# Tuning a nanobody against a DUF3572 protein

The surface covered by this nanobody was a largely helical patch, part hydrophobic and part polar, on a DUF3572 domain-containing protein from Rhizobiaceae. All structures and outcomes here were computed, not measured.

Target sequence: MKNRDIPADAEATAVAVLGWLANEPEMLSRFLALSGVQPTQLRRAVGDPAFLAGMLEFLMQHEPTLMEFCTATDTKPETVVEAYHRYAGPSFDSADF

Starting nanobody: EVQLLESGGGLVQPGGSLRLSCAASGFTFSDYLMSWVRQAPGKGPEWVSAISGSGIYIDYADSVKGRFTISRDNSKNTLYLQMNSLRAEDTAVYYCAKNFLPRRGGYEYRGQGTLVTVSS

In silico complex, binder last:
Amino acid sequence: MKNRDIPADAEATAVAVLGWLANEPEMLSRFLALSGVQPTQLRRAVGDPAFLAGMLEFLMQHEPTLMEFCTATDTKPETVVEAYHRYAGPSFDSADF
Amino acid sequence: EVQLLESGGGLVQPGGSLRLSCAASGFTFSDYLMSWVRQAPGKGPEWVSAISGSGIYIDYADSVKGRFTISRDNSKNTLYLQMNSLRAEDTAVYYCAKNFLPRRGGYEYRGQGTLVTVSS
Repeated sequence: MKNRDIPADAEATAVAVLGWLANEPEMLSRFLALSGVQPTQLRRAVGDPAFLAGMLEFLMQHEPTLMEFCTATDTKPETVVEAYHRYAGPSFDSADF
Repeated sequence: EVQLLESGGGLVQPGGSLRLSCAASGFTFSDYLMSWVRQAPGKGPEWVSAISGSGIYIDYADSVKGRFTISRDNSKNTLYLQMNSLRAEDTAVYYCAKNFLPRRGGYEYRGQGTLVTVSS
């Protein structure tokens, strides 16, 4: 498995989601509260693949919200799903289970 | 308020089948990705499967792929898990869950769970 490396296109997608969330203050606040990340820690948290996986999953959890992101950024929903898989796919933490 | 109620668990022999159901209320079910998560005795929660609001995205853990089928009926606000070819290692309490939280092992809401025991 190629492993821990995150493809550049998945990383670009995660960055785009974060940038979009930054302009959605209620939604961003809810996500940070769920993730246990203080707003002052956000810059550090975006370097953590687990945080980015959670952010992508948060977006995927509500399909109308996912579609708003996709429309605003001209991104296909499957691109977001693929990015999530690269960050937190079924074998990421549980490869030996 | 969000409520999730799992049912359909029971005692079954290896190779058998069960169908789990999860009745949902208190939110717009069709908008949300739903998941099945299981917890075996003495182990942490293990993600099993997920299905998007419209059903267009479906995924499974490797350990159940080909044996389990997730589905939903949005007109009945119900999530399903068809479990075939059951094995002893599938023994667990099965939960349906709304929202997977970024924190490991967390989700915004889950039900009480339904016990599946696979034993000779």

Numbering runs sequentially along each chain, not by an antibody scheme. Initially, binder D31, Y32 and L33 in CDR1 lay along target Q61 to P64. In CDR2, G53 and S54 hydrogen-bonded to target E63, and Y57 rested on target M60, V81 and H85. CDR3 reached target Q61 and L34. Each step mutated the reference, meaning the best binder so far.

## 1. R103K

Set against the starting design, R103K was predicted to bind better and became the reference. The CDR3 arginine had only grazed target S35, and lysine found no lasting partner. The benefit may have come from a shifted pose, in which binder E46 met target S94 and binder N99 gained a backbone hydrogen bond to target Q61.

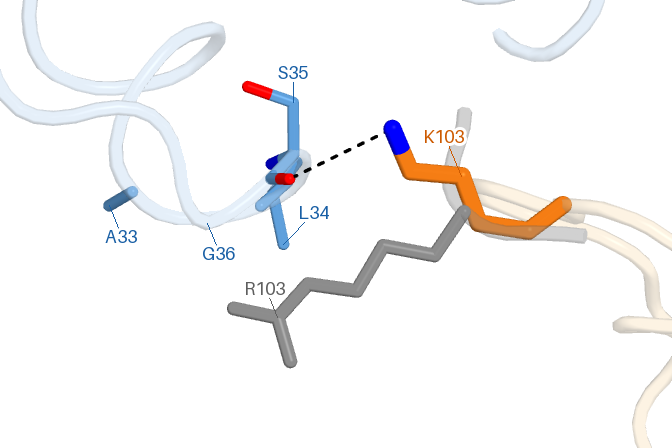
R103K is shown with the old side chain gray, the new one orange and target A33 to G36 blue. Each close-up shows one of several predicted models, with close polar atoms joined by dashes; only those that persist from model to model count as bonds in the text.

## 2. R104H

The binder was changed by R104H, and predicted binding suffered. This CDR3 arginine had lain against target D96, whereas the variant could not be placed reliably. Shorter and mostly neutral, histidine may have suited that acidic neighbor less well.

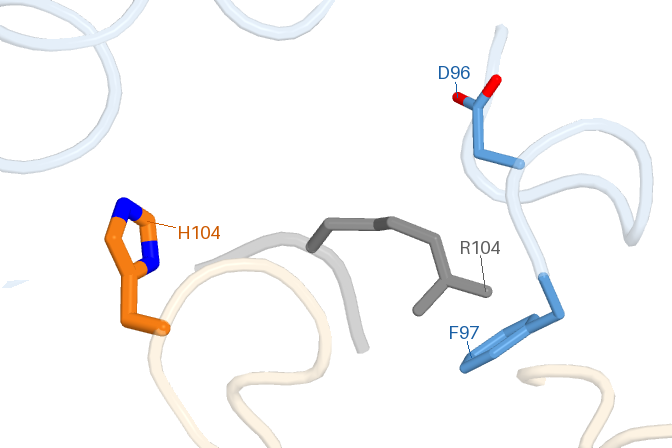
R104H is overlaid on the earlier pose beside target D96 and F97.

## 3. L101H

Once L101H was made, the modelled interaction was about as strong as before, so the reference stood. In CDR3, leucine had touched target L34 and S35 and made a backbone hydrogen bond to Q61; histidine merely brushed target E57 and Q61. A new contact between binder P102 and target F92 perhaps offset the losses.

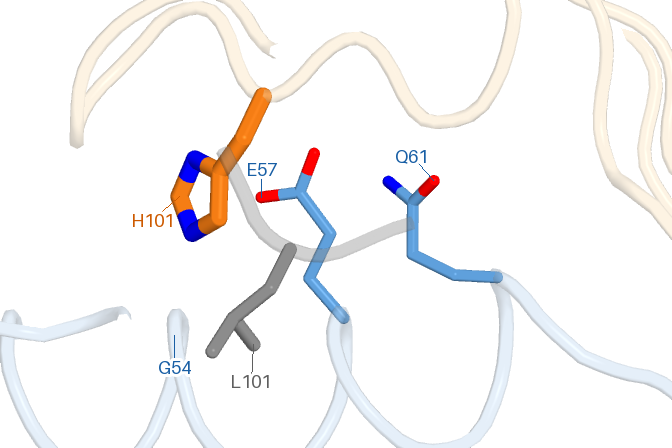
L101H appears near target G54, E57 and Q61, with the old binder laid onto the new pose.

## 4. Y32R+Y109N

As I read the prediction, Y32R+Y109N was a loss for binding. Binder Y32 had rested on target H62, while Y109 in CDR3 had no stable contact. That made position 32 the likelier cause, but the mutations were not separated and no reliable pose emerged.

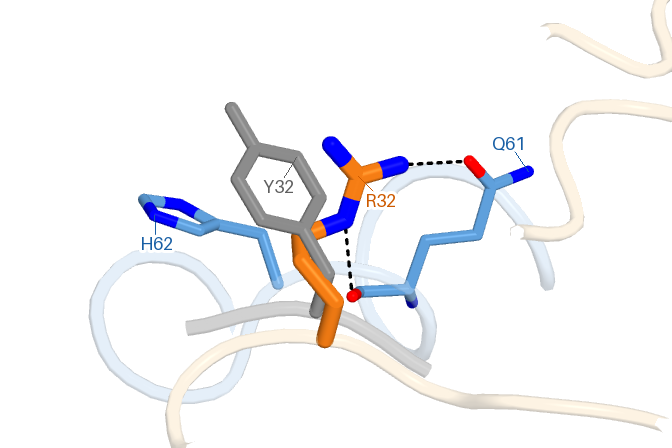
Y32R is shown beside target Q61 and H62.

## 5. K103T

When introduced, K103T had essentially no effect on predicted binding and was not kept. Unlike lysine, threonine touched target A53, E57 and Y84 and hydrogen-bonded to E57. However, binder E46 left target S94 and binder Y57 left target Y84, so gains and losses may have cancelled.

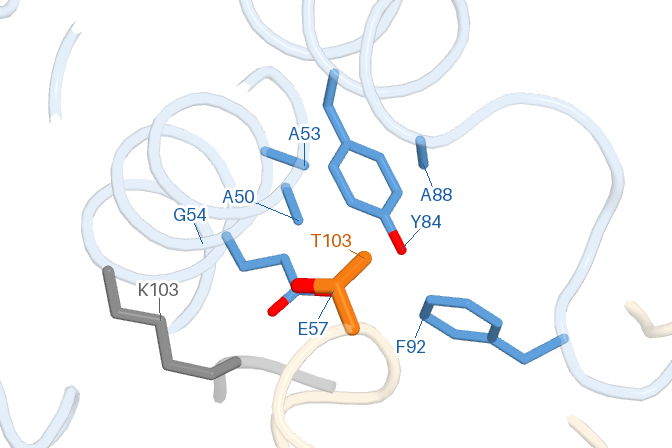
K103T appears near target A53, E57 and Y84, with the old binder laid onto the new pose.

## 6. N99W

Compared with the reference, N99W was far inferior in computed binding. The CDR3 asparagine had made a backbone hydrogen bond to target Q61, and the variant had no dependable pose. Tryptophan was plausibly too bulky for this close approach.

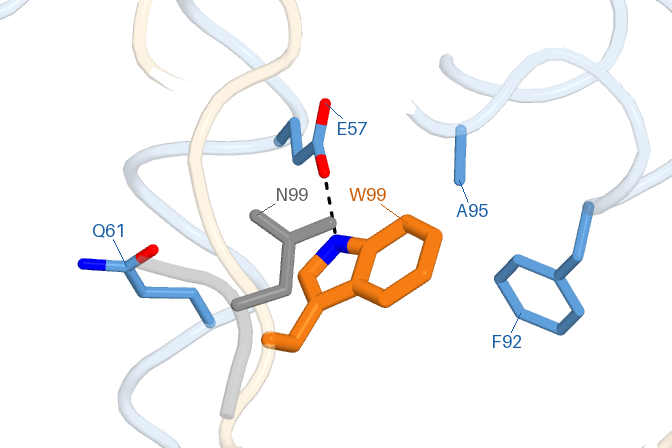
N99W is shown with target E57, Q61, F92 and A95.

## 7. N99G+L101F

The binder received N99G+L101F, with no net effect on predicted binding, and the reference stayed. Both positions lost backbone hydrogen bonds to target Q61, and phenylalanine gave up leucine's contacts with target L34 and S35. New packing of binder V37 on target F97 and binder F100 on target E57 may have compensated.

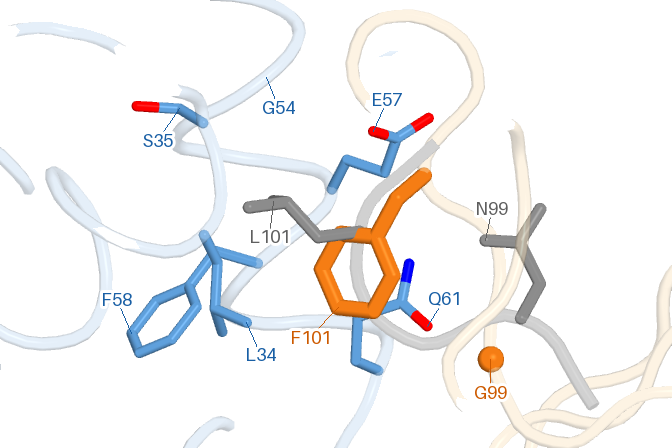
N99G+L101F is shown with target L34, S35, E57 and Q61.

## 8. N99G+P102R

Once N99G+P102R was made, the predicted interaction was strengthened, and both mutations entered the reference. The pose moved, and glycine only skimmed target Q61. Where the CDR3 proline had simply leaned on target E57, arginine formed a salt bridge with it and hydrogen-bonded to target Y84. That charge pairing is an appealing explanation, although neither mutation was tested alone.

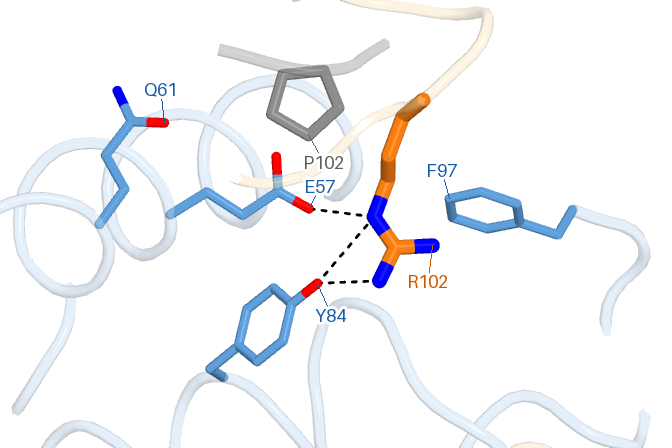
P102R is shown with target E57, Q61, Y84 and F97.

## 9. Y32K+D59Y

To my eye, Y32K+D59Y was a heavy loss for modelled binding. Binder Y32 had packed against target H62, and D59 in CDR2 had scarcely reached target H85. With two mutations and no trustworthy pose, the damage could not be assigned to either.

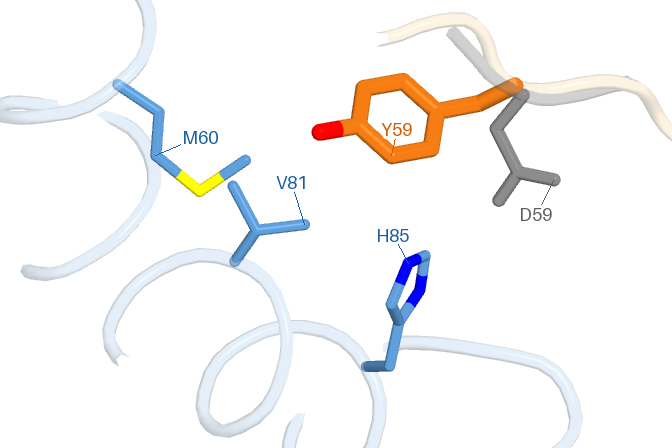
D59Y is overlaid on the earlier pose near target M60, V81 and H85.

## 10. Y32S

Introduced alone, Y32S severely impaired predicted binding. The variant could not be positioned with confidence. Serine kept a hydroxyl but lacked the ring, which suggested that tyrosine's value lay in the broad face it offered target H62.

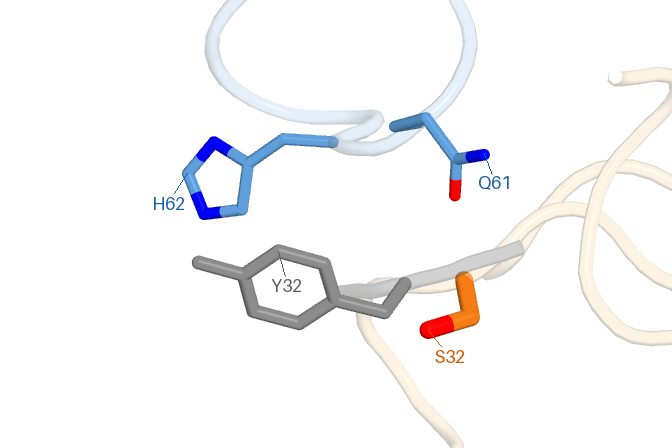
Y32S is shown beside target Q61 and H62.

## 11. Y32W

Set against the reference, Y32W showed superior predicted binding and replaced it. Tyrosine had contacted target H62, while tryptophan covered both Q61 and H62. As the pose adjusted, binder R102 also packed against target Y84. The larger aromatic surface probably fitted this stretch more fully.

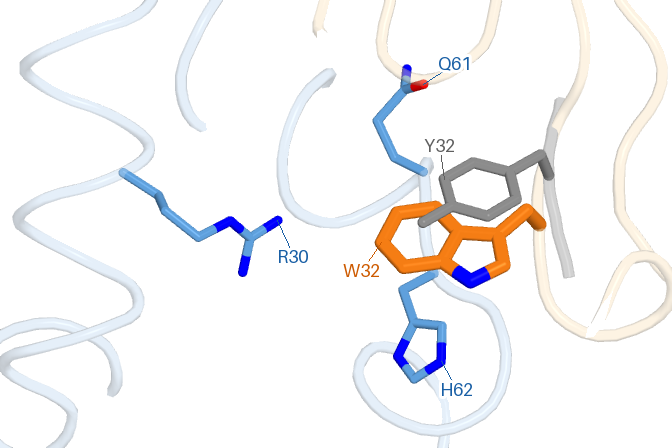
Y32W is shown with target R30, Q61 and H62.

## 12. W32Y+R102G

The binder was changed by W32Y+R102G, and a steep fall in computed binding followed. Tyrosine no longer reached target Q61, and glycine lost all of arginine's contacts with target E57 and Y84. Binder G99 and F100 also lost backbone hydrogen bonds to target Q61. Since W32Y merely undid the previous gain, the size of the drop suggested an added cost from R102G.

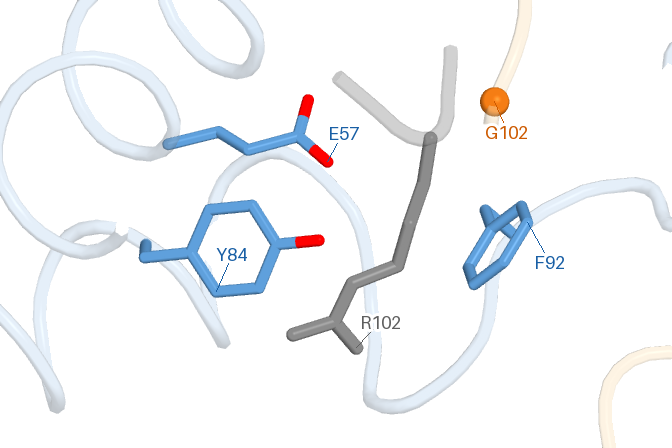
R102G is shown with target E57, Y84 and F92.

## 13. R102Y

Once R102Y was made, the modelled interaction was undermined. In a shifted pose, tyrosine made only glancing contact with target E57, D96 and F97. The salt bridge to target E57 and hydrogen bond to Y84 were gone, so bulk apparently could not replace arginine's charged tip.

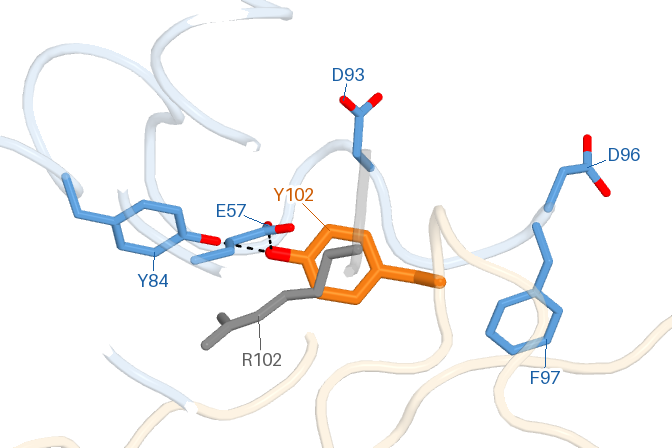
R102Y is shown with target E57, Y84, D96 and F97.

## 14. W32R

The way I saw it, W32R was a large loss for predicted binding. Arginine hardly engaged target Q61 and H62, which tryptophan had covered. The binder shifted, its G99 and F100 losing backbone hydrogen bonds to target Q61 and its L101 leaving target F31. The CDR1 ring thus seemed to help seat CDR3.

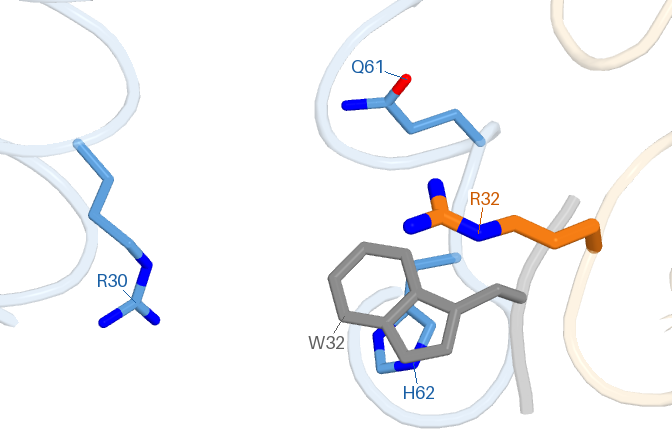
W32R is shown with target R30, Q61 and H62.

## 15. L101H

When introduced into this reference, L101H impaired predicted binding. Leucine by now nestled among target F31, L34, E57, F58 and Q61. Histidine only brushed target E57, Q61 and F97, and binder R102 lost its salt bridge. The same mutation had been neutral in step 3, probably because leucine had not yet settled into this hydrophobic patch.

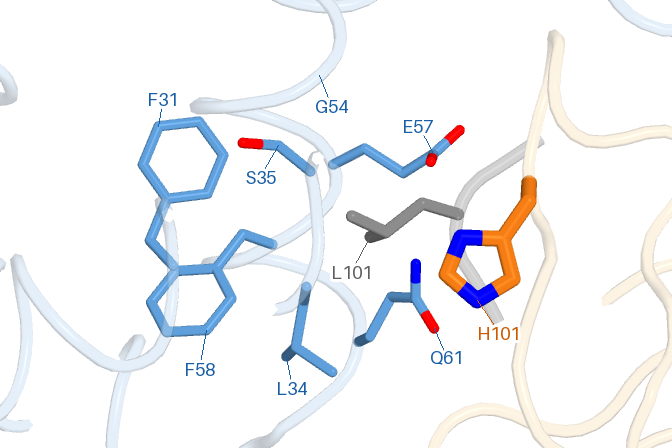
L101H is shown among target F31, L34, E57, F58 and Q61.

## 16. Y57N+L101I

Weighed against the reference, Y57N+L101I was predicted to bind far less well. Asparagine lost tyrosine's packing on target M60 and V81. Isoleucine, which branches closer to the backbone than leucine, kept target E57, F58 and Q61 and added G54, but missed F31 and L34. Either loss of hydrophobic contact could have contributed.

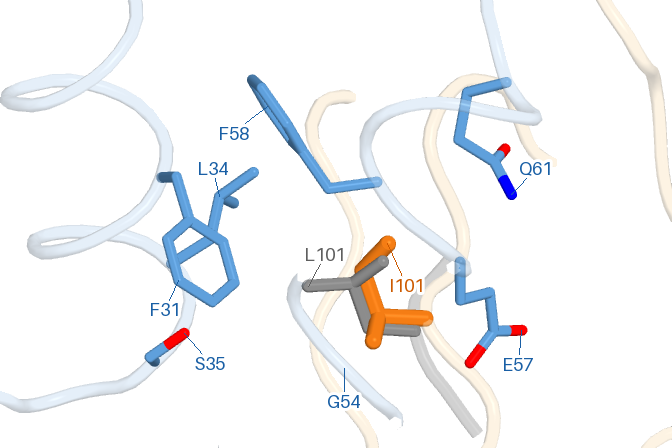
L101I is shown among target F31, L34, G54, E57, F58 and Q61.

## 17. S54R

The binder was altered by S54R, and weaker predicted binding followed. Arginine replaced serine's side-chain hydrogen bond to target E63 with packing and a salt bridge. Elsewhere, binder D31 lost packing on target H62, binder R102 lost packing on target E57, and binder K103 lost a hydrogen bond to target A88. Those costs seemingly outweighed the new charge pair.

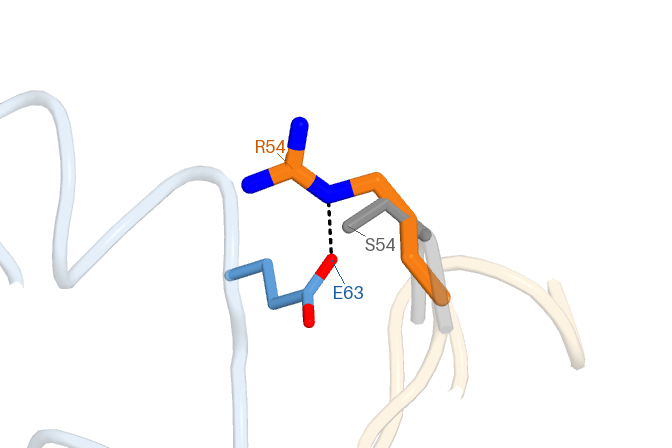
S54R is shown beside target E63.

## 18. D31K

Once D31K was made, the computed interaction was greatly weakened. Lysine kept the backbone hydrogen bond with target E63 and the contact with P64, but not that with H62. Binder K103 also came away from target A88. These modest changes did not fully explain so large a drop.

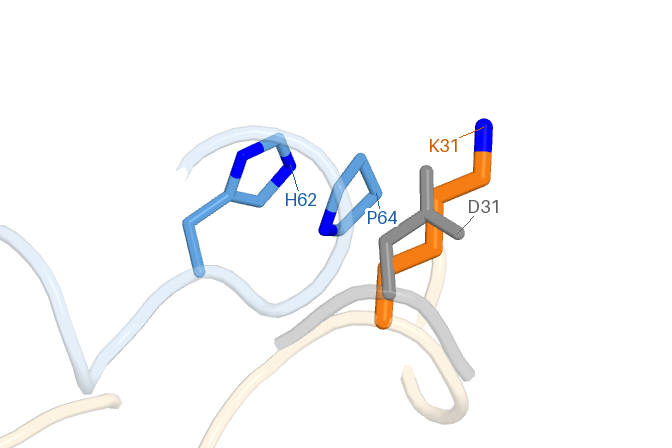
D31K is shown beside target H62 and P64.

## 19. W32L

In my reading, W32L was a major loss for predicted binding. Leucine still touched target H62 but not Q61, and the pose moved. As with W32R, CDR3 lost two backbone hydrogen bonds to target Q61 and its contact with target F31. Hydrophobicity without an aromatic face appeared insufficient.

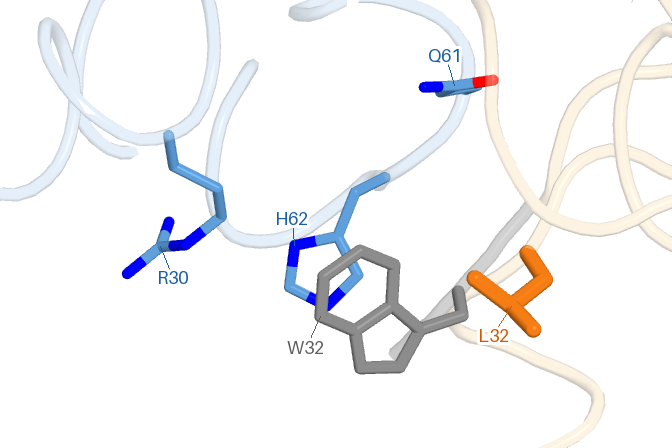
W32L is shown with target R30, Q61 and H62.

## What this target wants

The best design was the reference from step 11, carrying Y32W+N99G+P102R+R103K. It was predicted to bind far better than the start, with moderate confidence in its modelled interface.

Final sequence: EVQLLESGGGLVQPGGSLRLSCAASGFTFSDWLMSWVRQAPGKGPEWVSAISGSGIYIDYADSVKGRFTISRDNSKNTLYLQMNSLRAEDTAVYYCAKGFLRKRGGYEYRGQGTLVTVSS

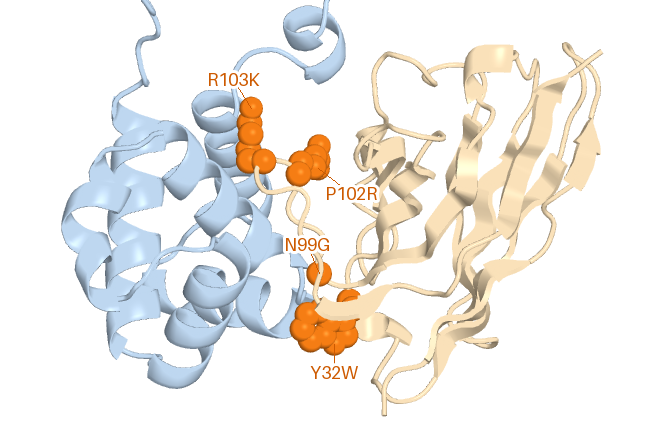
The final complex is shown with the target pale blue, the binder pale orange and side chains that differ from the start as orange spheres.

The predictions favor an aromatic residue at binder position 32, preferably tryptophan, over target Q61 and H62. They favor arginine at 102 to engage target E57 and Y84 and, in that setting, leucine at 101 against target F31, L34 and F58. They also support keeping binder D31 beside target H62, a small polar S54 at target E63, and probably binder Y57 on target M60 and V81. Position 99 accommodated asparagine or glycine, and at 103 threonine did about as well as lysine.

The predictions argue against small, aliphatic or basic residues at binder position 32, tryptophan at 99, histidine at 104 and removal of the charge at 102. They also discourage adding positive charge simply because a target acid is nearby, since both D31K and S54R lowered predicted binding despite sitting next to target E63.